# Changing a nanobody's interface with a DUF2190 domain-containing protein

The target is a DUF2190 domain-containing protein.

Target sequence: MPIQTSYSENIRAGVPGAIVDMIPKTLISRTVEDAAGIAFGLPVYQGAADKGVTATAGTAADFVGFTVLDRSVAVDSQFSQYESARIMTKGAIWITAPAAVAAGDAVVIGGVTIPDARYDTSAAANQIVQVRLG

Starting nanobody, numbered sequentially rather than by an antibody scheme: QGQLVESGGGLVQPGGSLRLSCADAGDLFRYFSMAWYRQAPGKERELVARIYLGGKTYYADFVKGRFTISRDNAKSTLYLQMNSLKPEDTAMYYCARVFMGGDTILGVYWGQGTRVTVSA

Folding the sequences together gives this model.
């Protein structure tokens, strides 16, 4: 009896920034600096303040983590400027694929190769995909 | 991701109005910035208006207060109200789901477009 019909529904794509369950993870809190806010499931980089982050790409050395889906935000579906954002530095997370990608590929977003990250699923551009970080 | 389906285009006289709609068939609409672009024959596709997740809007200079972008997350629908239409507004109008990182566009998903023709 194939188990995969049930499993395929359990592993279907999530929403941007959703944590992949059953994988050890590390989350930190950082302050959003971007005036337009930062959507969920985006890489963020060291901002101007010590505890600040920005979605504006820096270098790979500036990479901090990915924004995690948070339903308690003041504005639906994103972190606003100066809000405390939940950032994944280790674990697995659903994001929107920036291009067609295959499982095992290095994660390149906005011209930055994300350190210690790989895609765990395959997706066409703009489809939801899993990234393993750390 | 769901398909984007535009509607509401058509033929209109100068000075007239049209309301474009864009339905997102998926359930992830609320997680993306949305935009309207247009492309006139022989020209490059250009931004008309964008609406961000927080509701902030941006309009291209040629809009000059004539168009209003809005969204309804509960209905997964994007709108463009176009008033005081001019012949130079004649173009294919495209709905776009835009994935933004800061000021950088990381990805765009295009609808198939709806045609707007403004002529006497």
């Amino acid at each position: 009896m194939p188990i995969q019909t049930s499993y395929s529904e359990n592993i279907r794509a999530g929403v941007p920034g959703a944590i992949v369950d059953m994988i050890p993870k590390t989350l930190i809190s950082r302050t959003v600096e971007d005036a337009a806010g930062i959507a969920f499931g985006l890489p963020v980089y060291q901002g101007a303040a010590d505890k600040g982050v920005t979605a504006t790409a820096g270098t790979a050395a500036d990479f901090v983590g990915f924004t995690v889906l948070d339903r308690s935000v003041a504005v639906d579906s994103q972190f606003s400027q100066y809000e405390s954002a939940r950032i994944m530095t280790k674990g697995a997370i659903w994001i929107t694929a920036p291009a067609a990608v295959a499982a095992g590929d290095a994660v390149v977003i906005g011209g930055v190769t994300i350190p210690d990250a790989r895609y765990d699923t395959s997706a066409a551009a703009n489809q939801i995909v899993q990234v393993r970080l750390g | 991701q769901g398909q984007l389906v535009e509607s509401g285009g058509g033929l209109v006289q100068p000075g007239g109005s049209l309301r474009l709609s864009c339905a997102d068939a998926g359930d992830l609409f609320r997680y993306f910035s949305m935009a309207w672009y247009r492309q006139a024959p022989g020209k490059e596709r250009e931004l008309v208006a964008r609406i961000y997740l927080g509701g902030k809007t941006y309009y291209a200079d040629f809009v000059k207060g004539r168009f209003t972008i809005s969204r309804d997350n509960a209905k997964s629908t994007l709108y463009l109200q176009m008033n005081s239409l001019k012949p130079e507004d004649t173009a294919m109008y495209y709905c776009a789901r835009v994935f933004m990182g800061g000021d950088t566009i990381l990805g765009v998903y295009w609808g198939q477009g709806t045609r707007v023709t403004v002529s006497a």

Every structure and effect here comes from comparing computed predictions, and none is measured.

## Target Thr96 and the loop around Gln78

The F99I mutant is predicted to gain a lot of affinity over the starting nanobody. In the binder's CDR3, Phe99 rests against target Leu42 and Thr96, while Ile99 keeps only Thr96. Binder Gln1 also picks up a contact with target Asn126. Since position 99 now touches less, my guess is that a compact, branched side chain lets the binder seat better than a ring does. This mutant becomes the reference, the design that new changes are added to and compared with.

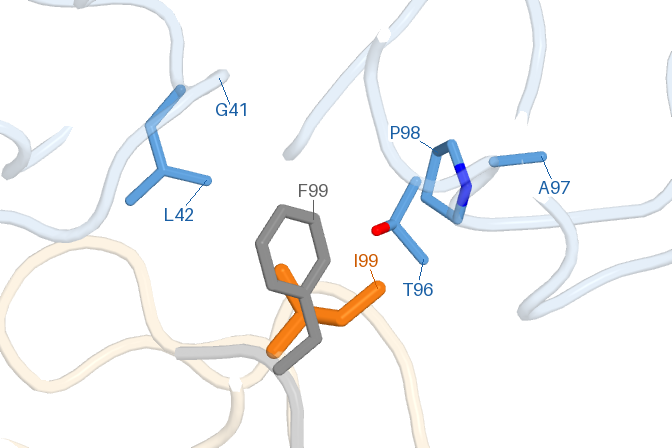
F99I beside target Leu42 and Thr96, with the old side chain in gray, the new one in orange and target residues in blue. Here and below, any dashes link polar atoms that lie close in one sampled model; a bond that most other predictions lack is treated as absent in the text.

Adding G54K to the reference is expected to make binding much weaker. Gly54 in CDR2 only grazes target Gln78. Lys54 lies against target Asp76 and Gln78, with a salt bridge to Asp76 and a hydrogen bond to Ser80, and binder Arg30 gains hydrogen bonds to the backbone of target Ala74 and Val75. These attractive contacts don't explain the loss. Perhaps the loop needs a backbone shape that glycine adopts more easily.

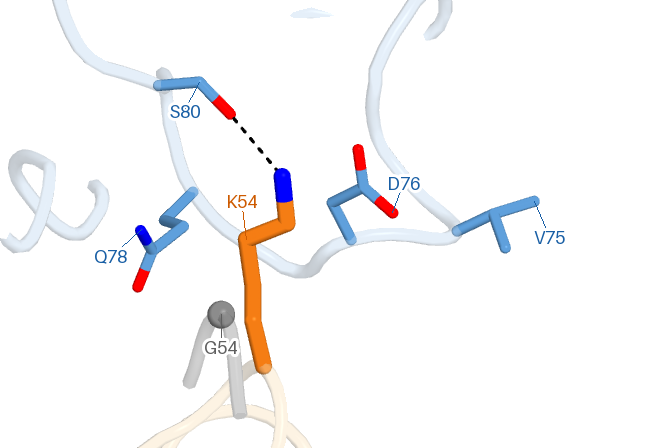
G54K with target Asp76, Gln78 and Ser80.

The model suggests that I99W leaves affinity lower than before. Trp99 reaches beyond target Thr96 to Leu42, Pro98 and Ile109. Meanwhile, binder Gln1 loses its backbone hydrogen bond to target Gln127, and binder Tyr31 comes off target Phe40. The large indole seems to gain local contact at the expense of fit elsewhere, and Ile99 stays.

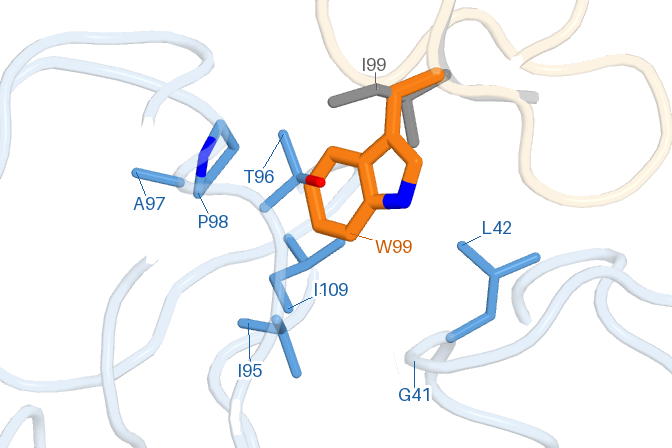
I99W among target Leu42, Thr96, Pro98 and Ile109.

## CDR1 against target Val15, Pro16 and Phe40

The Y31F mutant is predicted to bind about as well as the reference. Binder Tyr31 sits against target Val15, Pro16, Phe40 and Ser77, and Phe31 keeps all of them. Only the hydroxyl is removed, so the ring probably does the work on this mostly nonpolar patch. The reference keeps Tyr31.

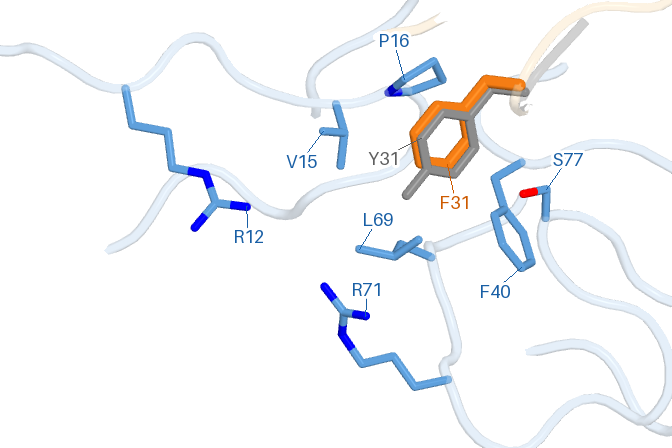
Y31F with target Val15, Pro16, Phe40 and Ser77.

Modelled binding after Y31L is much weaker. Leu31 still touches target Pro16 and Ser77 but gives up Val15 and Phe40. Being hydrophobic is apparently not enough here: a broad, flat ring spans a patch that leucine only partly covers. The change is dropped.

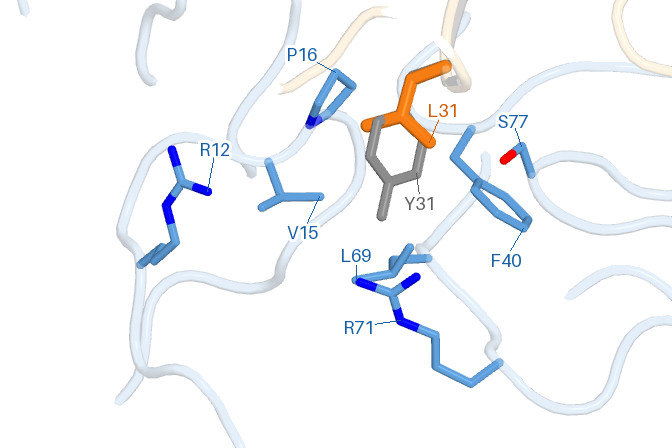
Y31L near target Val15, Pro16, Phe40 and Ser77.

## CDR3 around target Ala36 and Leu42

D103Y seems to hurt predicted binding and is not kept. Binder Asp103 only brushes target Thr56, and Tyr103 is just as marginal against target Ala35 and Ala36. A salt bridge even appears between binder Asp27 and target Arg12. The contacts offer no clear reason for this result.

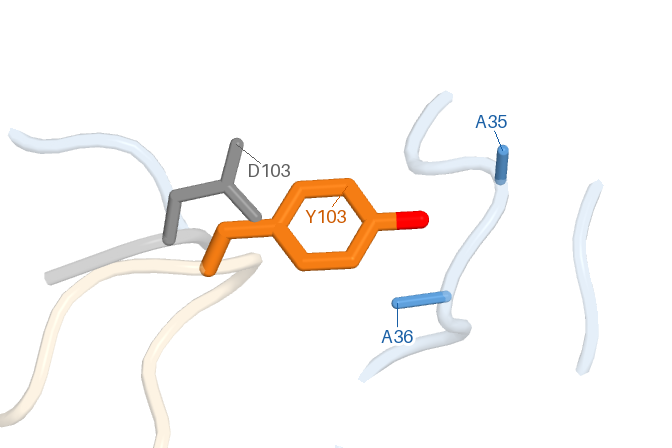
D103Y beside target Ala35 and Ala36.

The I99Y mutant loses a great deal of predicted affinity. Tyr99 keeps isoleucine's contact with target Thr96, adds Leu42 and hydrogen-bonds to the backbone of Gly41. Phenylalanine, tryptophan and tyrosine all reach target Leu42, and all fare worse than isoleucine. I read that as a site poorly shaped for aromatic rings, even one that brings a hydrogen bond. Ile99 remains.

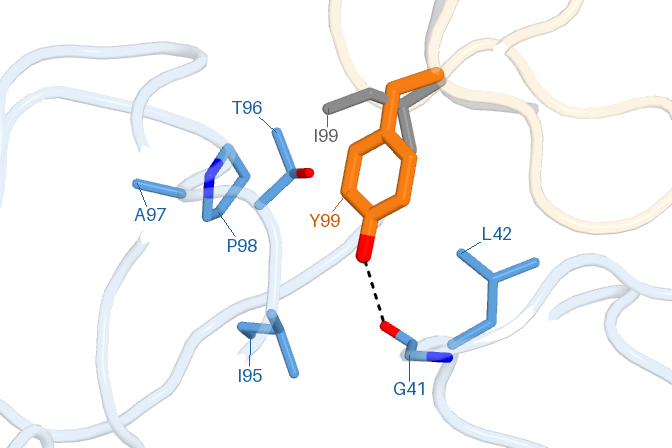
I99Y with target Gly41, Leu42 and Thr96.

Adding G101W should, by the prediction, make binding much weaker. Binder Gly101 lightly touches target Leu42, Ala55 and Thr56. Trp101 spreads over target Leu42, Pro43, Tyr45, Ala55, Ala57 and Gly110, with hydrogen bonds to the backbone of Pro43 and Ala55. Target Asn126 gains contact with binder Ile99 and loses it with binder Gln1. The extra contacts don't account for the drop, though fitting an indole in place of glycine may strain CDR3. Gly101 stays.

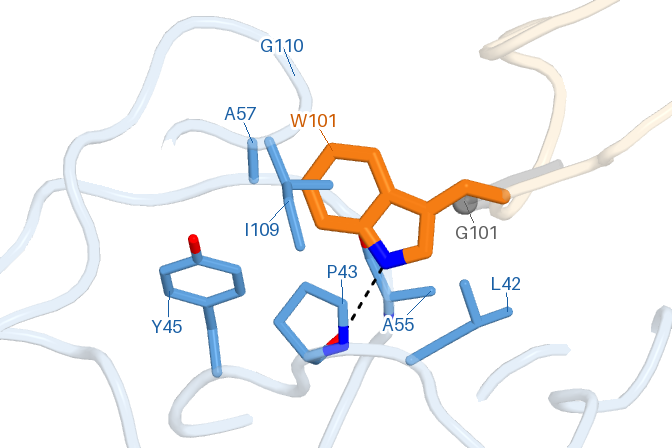
G101W among target Leu42, Pro43, Tyr45 and Ala55.

## CDR1 near target Thr96 and Ile128

The model suggests that F32K leaves affinity below that of the reference. Binder Phe32 leans on target Thr96, and Lys32 trades that for a hydrogen bond to target Asn126. A flexible, charged side chain is already well satisfied in water, so the new bond probably can't repay the lost ring packing. Lysine is not kept.

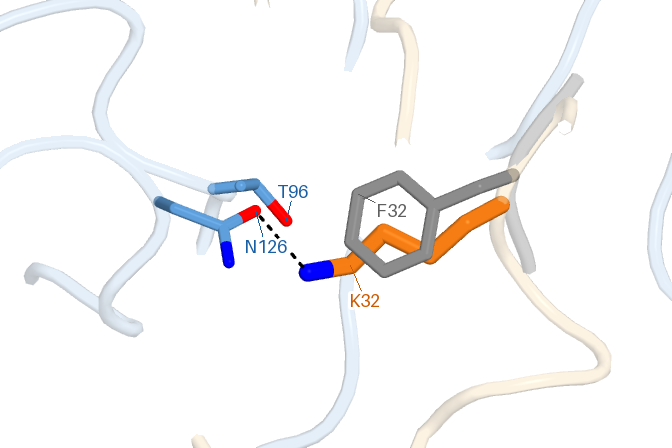
F32K with target Thr96 and Asn126.

The L28W mutant is expected to bind far worse. Binder Leu28 nestles against target Val15, Pro16 and Ile128, linking a loop to a strand. Trp28 lies on target Gly14 and Val15 instead, and binder Gln1 loses its contact with target Asn126. The indole looks too big for the spot that leucine occupies, and the change is dropped.

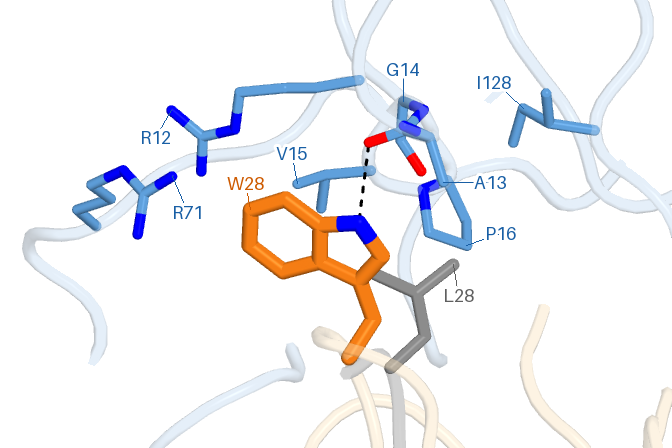
L28W near target Gly14, Val15, Pro16 and Ile128.

Computed binding after L28V is weaker. Val28 loses leucine's packing against target Val15, Pro16 and Ile128 and merely skims Gly14. Binder Gln1 also loses its backbone hydrogen bond to target Gln127. With valine apparently too short and tryptophan too bulky, this hydrophobic site seems to select for size. Leu28 stays.

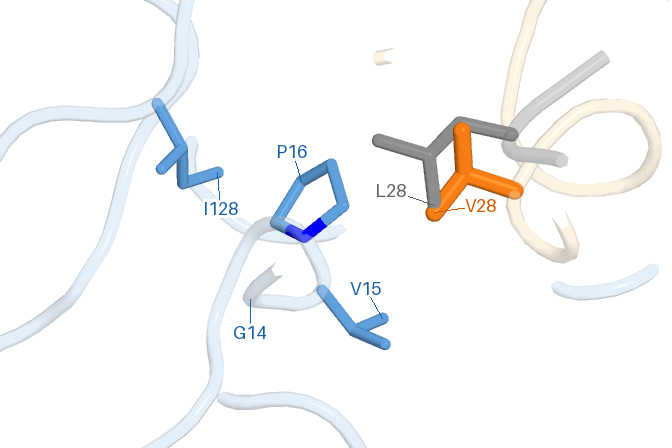
L28V with target Gly14, Val15, Pro16 and Ile128.

## The patches at target Ala39 and Asn126

L53D seems to hurt predicted binding badly and is discarded. Leu53 in CDR2 rests on target Ala39 and Gln78. The mutant can't be placed reliably on the target, so there are no new contacts to read. Plausibly, aspartate removes nonpolar packing and puts a negative charge close to target Asp76.

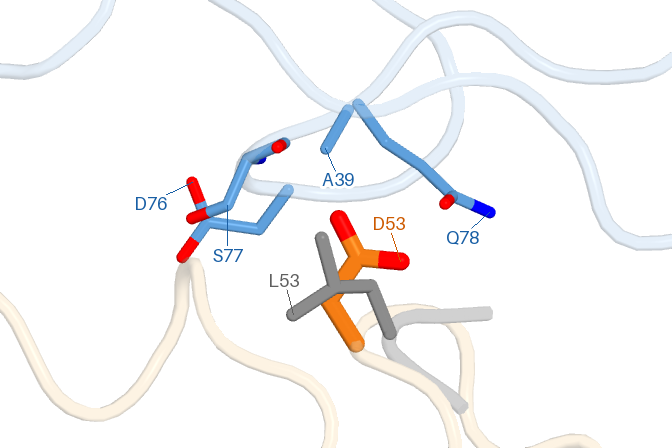
L53D laid onto the reference's pose, near target Ala39, Asp76 and Gln78.

The Y109I mutant loses affinity in the prediction. Tyr109 in CDR3 lies against target Asn126, while the isoleucine touches both Ala125 and Asn126, and binder Phe32 also reaches that asparagine. However, binder Gln1 loses its packing on target Asn126 and its backbone hydrogen bond to Gln127, and binder Leu28 leaves target Val15. The tyrosine may help hold these parts of the binder in place, and it is retained.

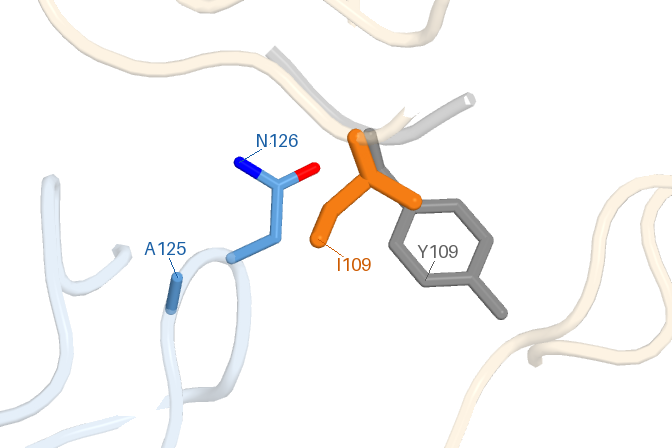
Y109I beside target Ala125 and Asn126.

Adding L53M is predicted to make binding weaker. Met53 touches target Ala39 and Gln78 just as leucine does, and the only contact lost is between binder Gln1 and target Asn126. That explains little, although methionine's more flexible chain may cost more to fix in position. Leu53 stays.

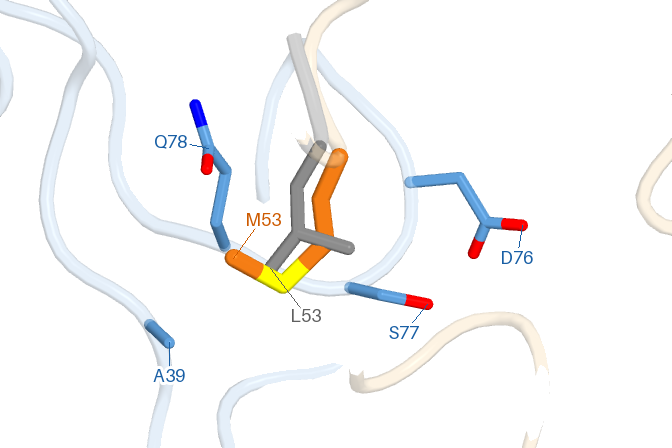
L53M with target Ala39 and Gln78.

## The CDR1 rings over target Pro16

The model suggests that Y31E leaves affinity far lower than before. Of tyrosine's target partners, Val15, Pro16, Phe40 and Ser77, Glu31 keeps only Pro16, though binder Leu53 now touches target Ser77. A carboxylate is a poor match for a largely nonpolar surface. Together with the phenylalanine and leucine mutants, this points to a need for an aromatic ring, and Tyr31 remains.

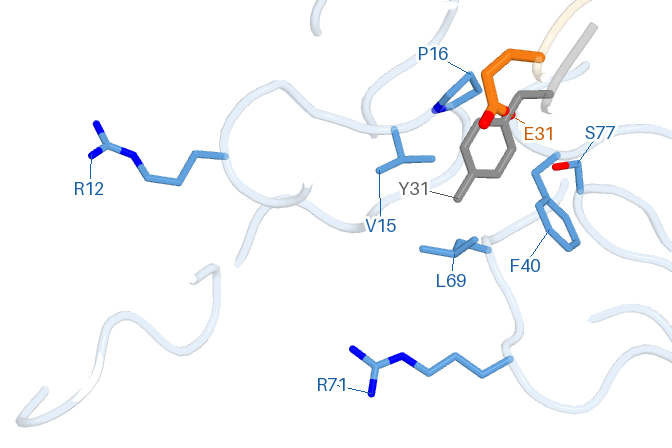
Y31E near target Val15, Pro16, Phe40 and Ser77.

The F32Y mutant is predicted to bind the target better. Tyr32 keeps the ring against target Thr96, adds a hydrogen bond to it and also touches target Pro16. Lysine at this position gains a hydrogen bond but loses the packing, whereas tyrosine has both, which likely explains the difference. The reference now carries F99I and F32Y.

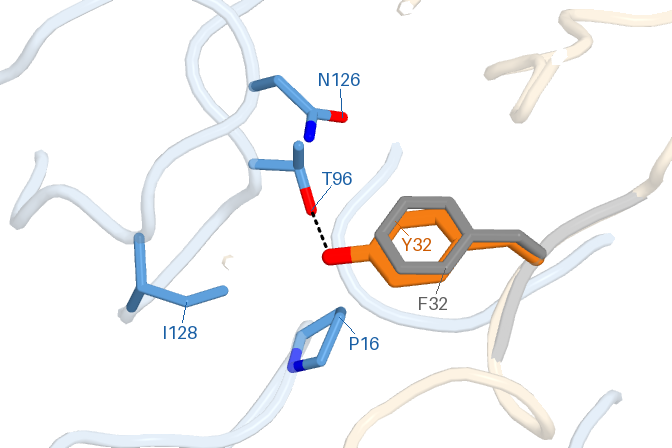
F32Y with target Pro16, Thr96, Asn126 and Ile128.

## Loop glycines facing target Gln78 and Pro98

Predicted binding after G54K, now added to the updated reference, is much weaker. Where binder Gly54 hardly meets target Gln78, Lys54 again contacts target Asp76 and Gln78, with the salt bridge to Asp76 and the hydrogen bond to Ser80. The same loss in both backgrounds suggests a cost that the contacts don't show, such as loop strain or stripping water from the charge. Gly54 stays.

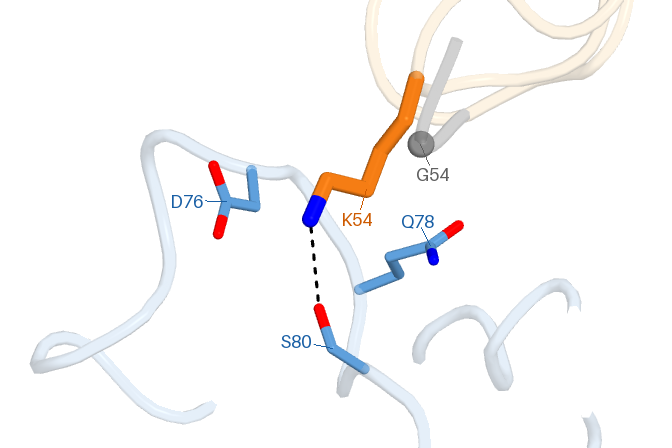
G54K beside target Asp76, Gln78 and Ser80.

G107I seems to hurt binding in the model. Gly107 in CDR3 sits just within reach of target Pro98, and Ile107 presses on both Thr96 and Pro98. Binder Gln1 gains a hydrogen bond to target Gln127 but loses contact with Asn126, and binder Leu106 comes away from target Ile109. The added bulk may displace its neighbor in the loop, and the change is not kept.

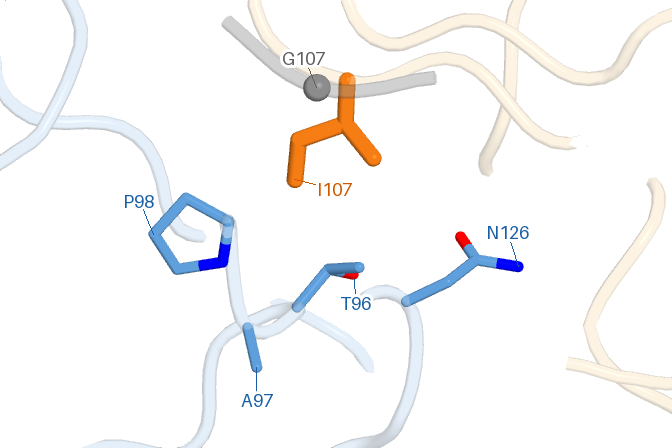
G107I with target Thr96, Ala97, Pro98 and Asn126.

## The whole interface

The best design carries F99I and F32Y, and its predicted binding is far better than the starting nanobody's, with a confidently modelled interface.

Final sequence: QGQLVESGGGLVQPGGSLRLSCADAGDLFRYYSMAWYRQAPGKERELVARIYLGGKTYYADFVKGRFTISRDNAKSTLYLQMNSLKPEDTAMYYCARVIMGGDTILGVYWGQGTRVTVSA

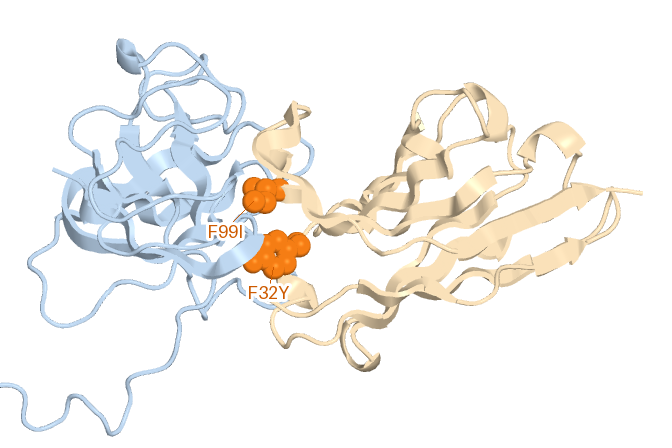
The final complex, with the target in pale blue, the binder in pale orange and the changed side chains, Tyr32 and Ile99, as orange spheres.

The predictions favor a binder whose CDR1 covers the nonpolar surface around target Val15 and Pro16. That means a mid-sized leucine at 28 reaching target Ile128, a tyrosine or phenylalanine at 31 extending to target Phe40, and a tyrosine at 32 that both packs against and hydrogen-bonds to target Thr96. In CDR3, they favor compact isoleucine at 99 against the same threonine, and tyrosine at 109 against target Asn126. In CDR2, leucine at 53 suits target Ala39 and Gln78.

Binder Gln1 on target Asn126 and Gln127, binder Arg30 hydrogen-bonded to target Ser77, and binder Leu106 on target Ile109 complete the interface, though no mutant tests them directly.

The predictions disfavor aromatic rings at binder position 99, the charged replacements tried at 31, 32 and 53, and large side chains in place of Gly54, Gly101 or Gly107. Several of those changes add contacts and still lower predicted affinity, so the target appears to favor side chains that fit while leaving the surrounding packing intact.